Side-Chain Chemistry at the Interface of a Minibinder and UPF0235 Protein HA264_09545

A site that mixes exposed backbone, nonpolar side chains and charges of both signs poses a demanding chemical problem, since a binder must cover the nonpolar surface while compensating polar groups for the water they lose. The target, UPF0235 protein HA264_09545 from Methanoregulaceae, presented such a site, built mostly from strands and loops. All binding outcomes reported here were predictions, drawn from complexes that were themselves modelled rather than measured.

Target sequence: MEELCDALTASRDGTVISLEVSAGSKTERFPAGYNPWRKSIGCLVRAPAVEGKANAAVIRLLASFFSLPQEKVQILSGATSSQKRILLAGMHPDQVQKILESAPSRGR

Starting minibinder, 79 residues: SKKEIKKEYKKFSKKMDRYLELIEADPDSPALIPALQGIIKEMEKKYKKFKKSGYISKSNLQVMKNAKRVFESHLKRLQ

Predicted structure:
Amino acid sequence: MEELCDALTASRDGTVISLEVSAGSKTERFPAGYNPWRKSIGCLVRAPAVEGKANAAVIRLLASFFSLPQEKVQILSGATSSQKRILLAGMHPDQVQKILESAPSRGR
Amino acid sequence: SKKEIKKEYKKFSKKMDRYLELIEADPDSPALIPALQGIIKEMEKKYKKFKKSGYISKSNLQVMKNAKRVFESHLKRLQ
């Protein structure tokens, strides 16, 4: 799972994670694969691609997965795009990588 | 107009993304100091305009606030 760490960037405030979000999906899933070209982890949400709704669903899903309060999951860019950068406030990249590596489903 | 403000927000959102990419590519670059100072000032002006318009959601305004805080924190690291 070394390539998943390429989606992670250290920040003074925590870890920035790069996502590729698929809105309007039949299932919700995170992590949902990895795009090595864009260095982004997939994220499926049921909410439609109406920006406020999909963004709220992404925040809820990541907060649940990382066991964070929702206010610690902060979208930094891509508010109107499927390609998003999200701050996981207060988390070190090593913590984020370990949680991702323990996920039930692992892509290569 | 509503359409113009939303287009302006979308364009500025892409600019914020490019600046995050600059930090990711070379976090210690001295060129980041004037770049971050510039975009932070621009964000202050754009935020006021977007908020007063009423056409940009609270969620999307919060994205700008989140990004500005990260830019300010990184600028502090460089100085």

In the starting model, helix 1 of the binder met target residues T9, L76, S77, A79, T80 and R85, while helix 3 lay across target Q74, I75, L76 and A79 and reached the loop carrying R12 and D13. Each variant introduced one swap into the baseline, meaning the best design at that point, and was compared with it.

(1) The first swap was D to Q at position 17, in helix 1, where the aspartate had rested against target S77, hydrogen-bonded to it and formed a salt bridge with target R85. What the swap did, in essence, was boost predicted binding, and it entered the baseline. The glutamine kept both interactions with S77 but lost the salt bridge, while binder R77 came to lie against target R12. A neutral amide may have cost less to withdraw from water than a carboxylate, although the contacts did not settle the cause.

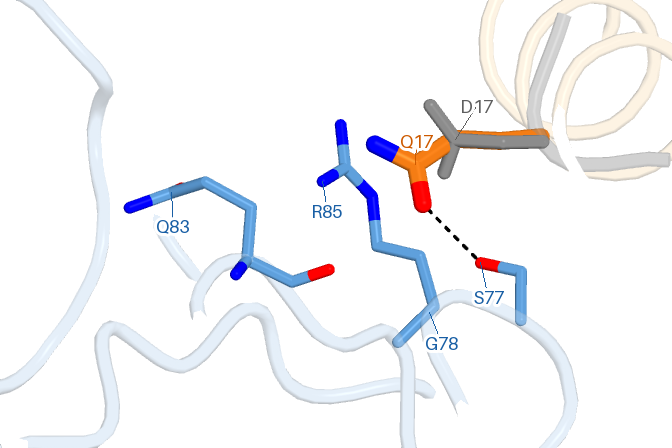
D to Q at position 17, with the old side chain in gray, the new one in orange, and target S77, G78, Q83 and R85 in blue. Here and below, any dashes link polar atoms that lie close in one sampled model; the text follows the consensus of the predictions, so the two can differ.

(2) The swap of V to I at position 63 altered a helix 3 residue that had nestled against target I75, L76 and A79. This variant was predicted to leave the binder better able to bind the target, and it became the baseline. Isoleucine touched the same residues, so its extra carbon probably filled this nonpolar patch more completely while preserving the branched shape of valine.

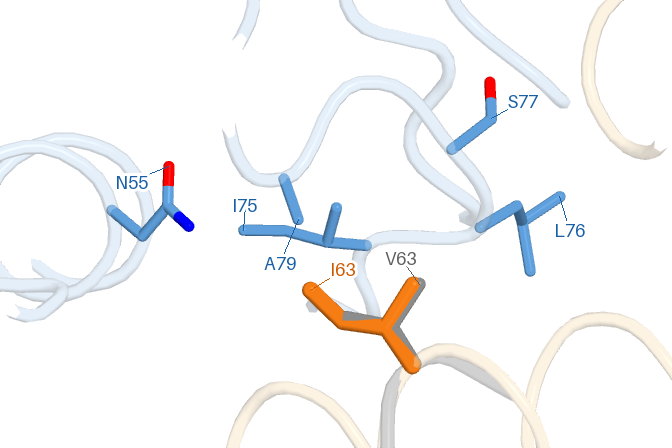
V to I at position 63, shown with target I75, L76, S77 and A79.

(3) In helix 3, N to L at position 66 replaced an asparagine that had leaned on target Q74 and hydrogen-bonded to the backbone of target I75. The swap was evaluated for its effect on binding, and the computed verdict was strongly unfavorable, so asparagine stayed. The variant could not be placed reliably on the target. Leucine is similar in size but has no hydrogen-bonding side chain, which suggested that the bond to the strand backbone had helped to position the helix.

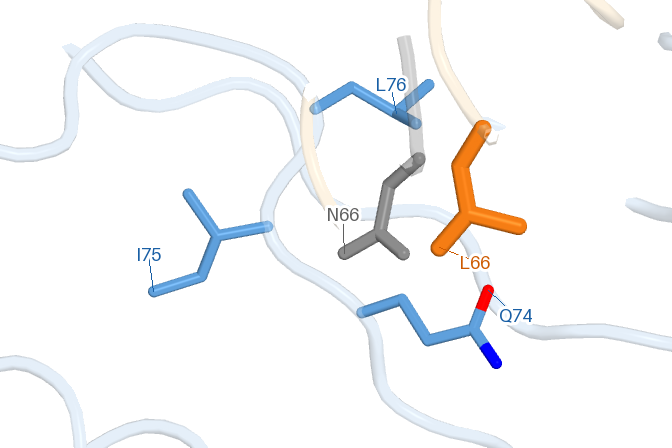
N to L at position 66, beside target Q74, I75 and L76.

(4) Further along helix 3, S to R at position 73 removed a small hydroxyl group that had hydrogen-bonded to target D13. Given this swap, predicted binding dropped sharply, and the baseline was unchanged. The arginine lay against target D13 and formed a salt bridge with it. Complementary charge was apparently not enough, perhaps because a long, flexible side chain fitted poorly where the helix approached the loop.

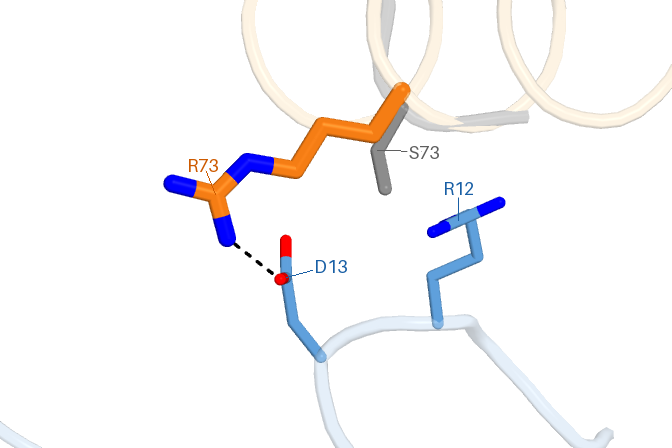
S to R at position 73, with target R12 and D13.

(5) The same serine, with its hydrogen bond to target D13, was exchanged in the swap of S to D at position 73. For this variant, the modelled interface bound far worse, and serine was retained. The new aspartate touched target R12 but sat close to the negative charge of target D13. Elsewhere, binder R69 gained a salt bridge with target D13, and binder K76 approached the likewise positive target R12. Repulsion and the lost hydrogen bond plausibly outweighed the gains.

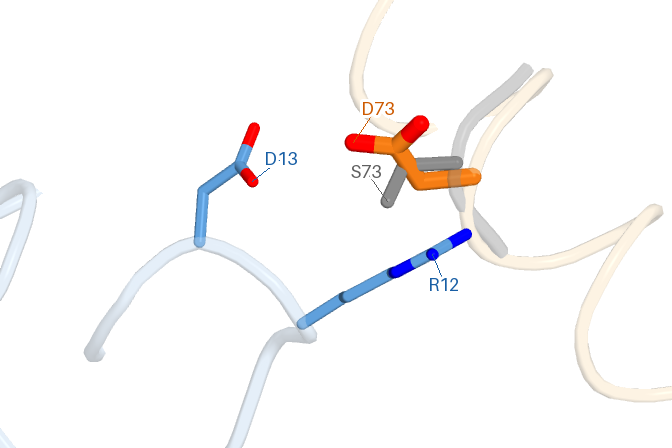
S to D at position 73, with target R12 and D13.

(6) The swap of N to L at position 60 concerned a helix 3 residue that had only grazed target A79. Its effect, in essence, was to leave predicted binding as it was, and it was not carried forward. Leucine made equally faint contact with A79, so the position probably lay too far out for a nonpolar side chain to bury useful surface.

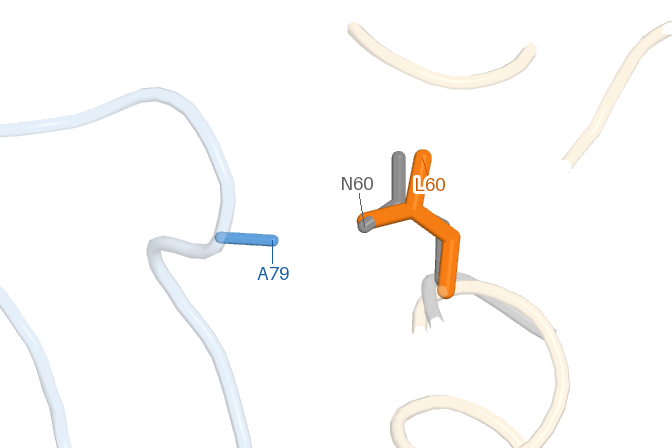
N to L at position 60, near target A79.

(7) In helix 1, E to Q at position 24 neutralized a glutamate that had lain against target T9 and R85 and formed a salt bridge with the latter. The variant was expected to be less able to bind the target and was set aside. Glutamine hydrogen-bonded to target S18, R85 and the backbone of D6. In addition, binder Q17 bonded to the backbone of target Q83, and binder E21 settled against R85. These additions seemingly failed to replace the charge pairing and packing of the glutamate.

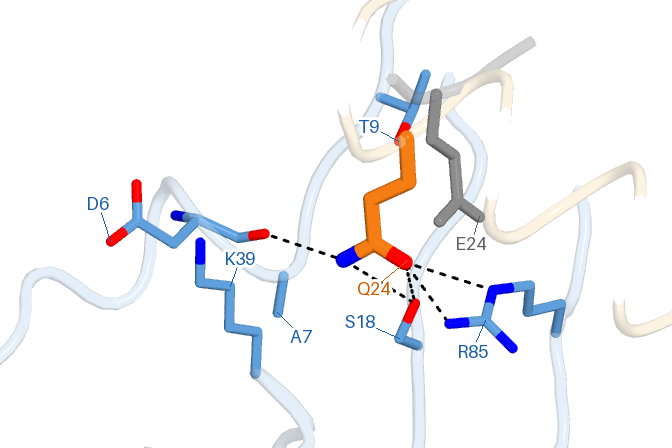
E to Q at position 24, among target D6, T9, S18 and R85.

(8) The swap of R to K at position 69 preserved the charge of a helix 3 residue that had lightly brushed target D13 and Q74. When its effect on binding was evaluated, the prediction was neutral, and the baseline kept arginine. Lysine retained only a marginal contact with target D13, suggesting that the guanidinium group of arginine had contributed little in particular.

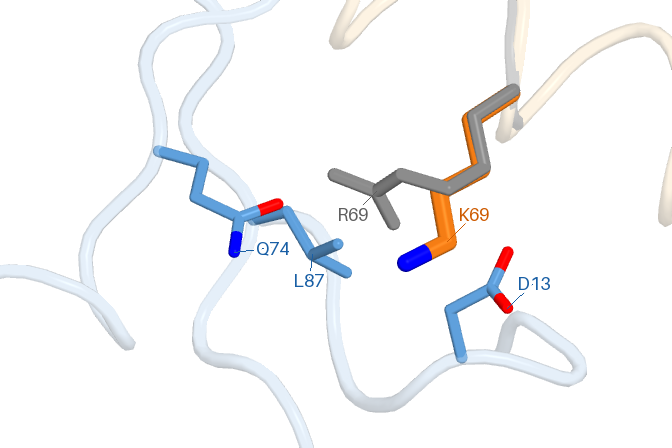
R to K at position 69, with target D13, Q74 and L87.

(9) The swap of E to D at position 24 shortened the acidic side chain that had contacted target T9 and paired with target R85. With this change, computed binding fell steeply, so glutamate remained. Aspartate kept the salt bridge and the contact with T9, to which it also hydrogen-bonded, but it no longer lay against R85. Binder K76 also came near the like charge of target R12. Taken with the glutamine variant, this implied that the position needed the reach of glutamate as well as its charge.

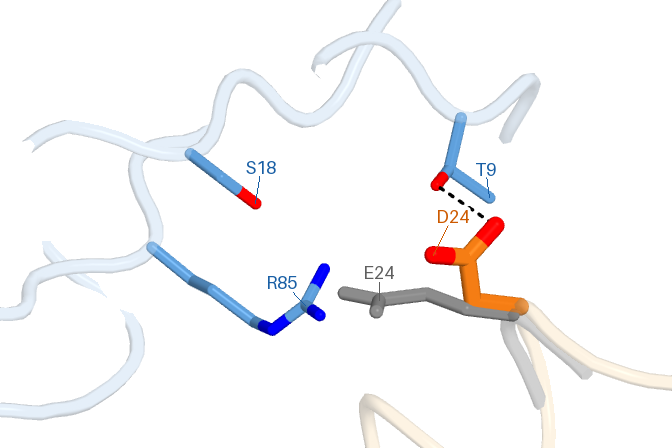
E to D at position 24, beside target T9, S18 and R85.

(10) With R to N at position 69, a short neutral amide replaced the arginine that had skimmed target D13 and Q74. The interface of this variant was predicted to bind no differently, and the swap was not adopted. Asparagine only just reached target D13, and a positive charge at this position appeared dispensable.

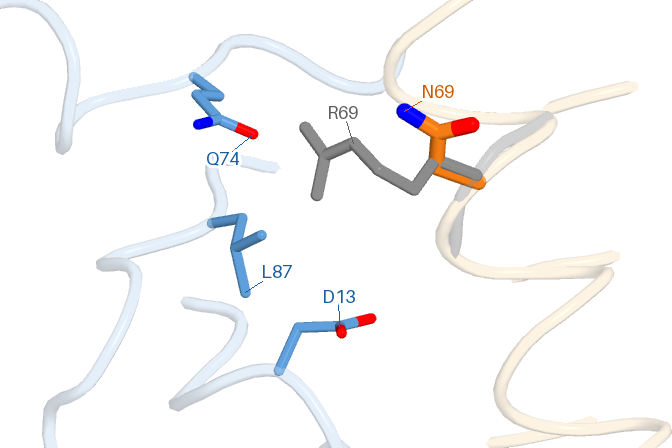
R to N at position 69, with target D13, Q74 and L87.

(11) The swap of R to E at position 69 reversed the charge of that residue, which had been in glancing contact with target D13 and Q74. What it did in the model was reduce binding severely, and it was discarded. Glutamate hardly contacted target D13, so direct contacts did not explain the loss. Since neutral asparagine had been tolerated, longer-range repulsion from that target aspartate was a likelier cause than removal of the positive charge.

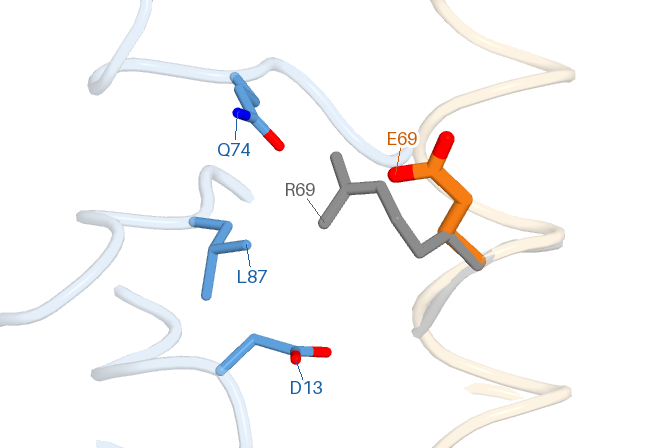
R to E at position 69, with target D13, Q74 and L87.

(12) The swap of I to Y at position 63 put an aromatic ring where isoleucine had covered target I75, L76 and A79. It was predicted to leave the binder far less able to bind, and isoleucine was kept. No dependable bound arrangement emerged from which to read new contacts. A patch that had accepted the small step from valine to isoleucine probably lacked room for a rigid ring bearing a hydroxyl group.

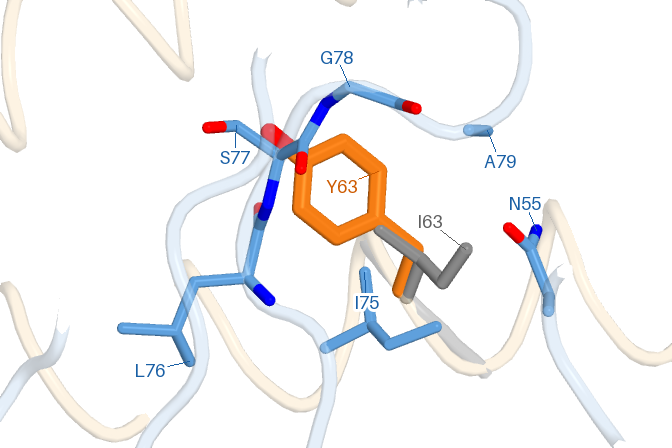
I to Y at position 63, overlaid on the pose of the earlier design, with target N55, I75, L76 and A79.

(13) The swap of S to W at position 73 introduced a large indole in place of the serine that had hydrogen-bonded to target D13. Its effect on binding was assessed, and the prediction was highly unfavorable, leaving the baseline intact. Tryptophan rested on target S11 and R12, and binder Q17 gained a hydrogen bond to the backbone of target Q83, but the bond to target D13 was gone. Together with the arginine and aspartate variants, this pointed to a need for a small, neutral hydrogen-bond donor.

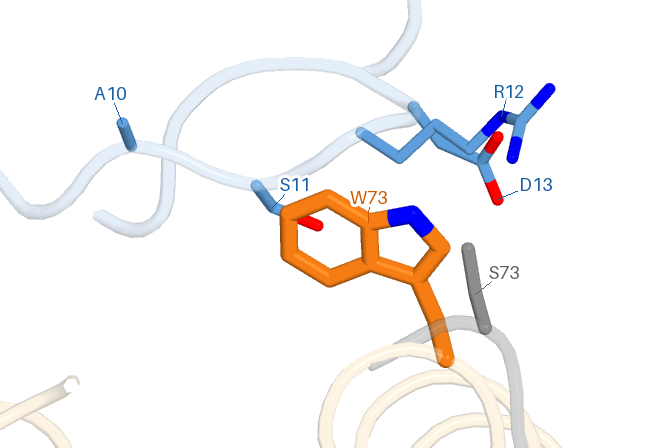
S to W at position 73, alongside target A10, S11, R12 and D13.

(14) With R to H at position 69, an imidazole ring replaced the arginine at the fringe of target D13 and Q74. Predicted binding, given this swap, stayed level, and arginine remained in the baseline. Histidine formed a hydrogen bond to target D13, but at the rim of an interface such a bond may do little more than replace one to water.

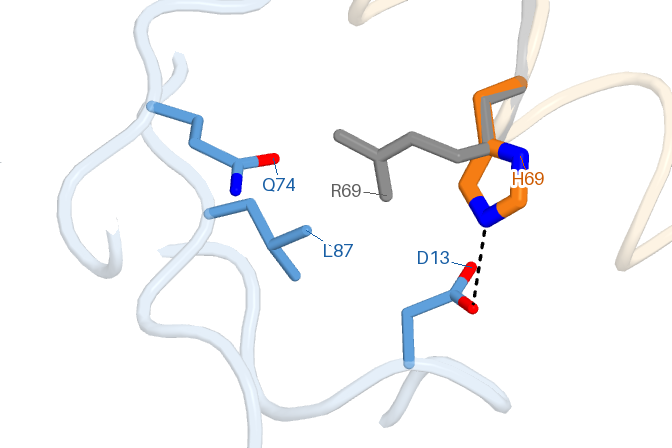
R to H at position 69, with target D13, Q74 and L87.

(15) In helix 1 of the binder, S to D at position 13 replaced a serine that had scarcely reached target G78 and A79. For this variant, the modelled interface bound better, and the swap joined the baseline. The aspartate fitted against both loop residues and hydrogen-bonded to their backbone, while binder Q17 gained a bond to the backbone of target Q83. Backbone NH groups are good partners for a carboxylate, and the aspartate probably engaged donors that serine had been too short to use.

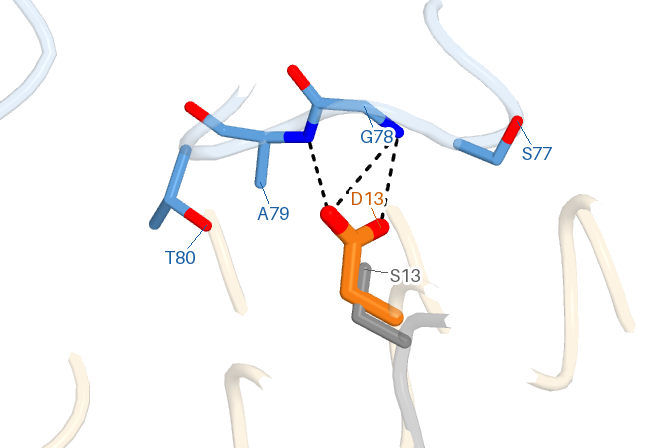
S to D at binder position 13, with target S77, G78, A79 and T80.

(16) The swap of D to K at position 13 placed a long, positive side chain where the binder's aspartate had bonded to the backbone of target G78 and A79. In essence, it cut predicted binding drastically, and aspartate was retained. The model gave no trustworthy placement of this variant. Lysine cannot accept hydrogen bonds through its charged amine, and its length may also have crowded the loop.

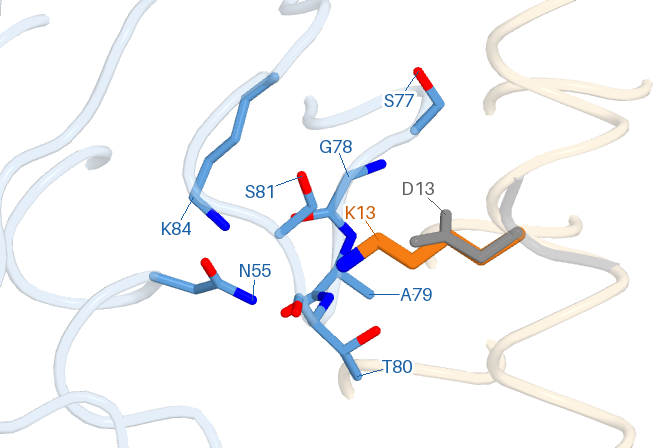
D to K at binder position 13, overlaid on the pose of the earlier design, with target G78, A79, T80 and K84.

(17) The swap of D to G at position 13 removed altogether the binder side chain that had lain against target G78 and A79 and bonded to their backbone. The variant was expected to be less able to bind and was not kept. Glycine made only slight contact with target S77. Binder Q17 also lost its bond to target Q83, and binder N66 no longer leaned on target Q74. The missing loop bonds were the likely cause, perhaps compounded by the tendency of glycine to loosen helices.

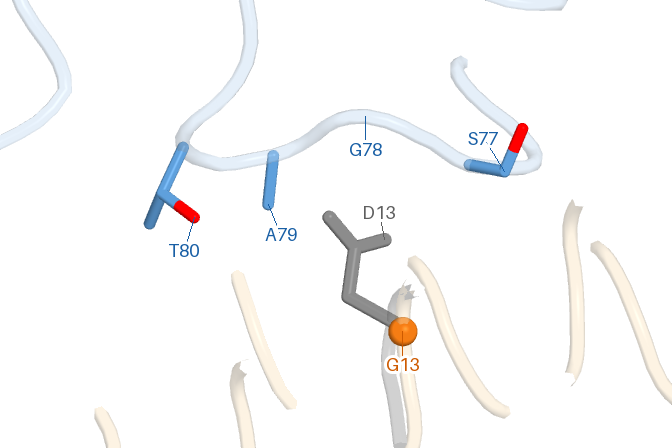
D to G at binder position 13, with target S77, G78, A79 and T80.

The best design overall combined D to Q at position 17, V to I at position 63 and S to D at position 13. It was predicted to bind far better than the starting design, and its interface was modelled with confidence.

Final sequence: SKKEIKKEYKKFDKKMQRYLELIEADPDSPALIPALQGIIKEMEKKYKKFKKSGYISKSNLQIMKNAKRVFESHLKRLQ

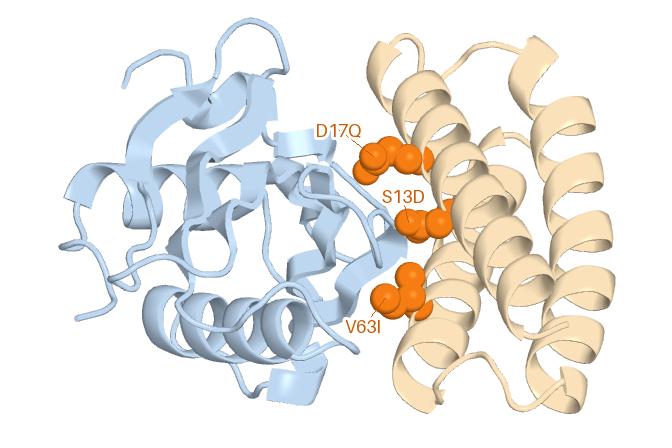
The whole final complex, with the target in pale blue, the binder in pale orange and the side chains that differ from the start as orange spheres.

Taken together, the predictions favored a compact nonpolar center flanked by closely fitted polar groups. In the final model, binder L20, I63, A67 and V70 gathered on target L76, and binder Y9 covered target A79. Of these positions only 63 was varied, and it favored a branched aliphatic side chain, isoleucine over valine. Along helix 1, the preferred residues were an aspartate at position 13 for the backbone of target G78 and A79, a glutamine at position 17 for target S77 and Q83, and a glutamate at position 24, which joined binder E21 in pairing with target R85. Along helix 3, they were an asparagine at position 66 for the backbone of target I75 and a serine at position 73 for target D13.

On the binder, the predictions disfavored bulky residues at positions 63 and 73, negative charge at positions 69 and 73, leucine at position 66, a shorter or uncharged side chain at position 24, and lysine or glycine at position 13. The peripheral positions 60 and 69 offered no gain among the swaps tried. Added contacts alone were a poor guide to predicted binding, which appeared to depend more on whether the size, reach and charge of each side chain matched the target surface facing it.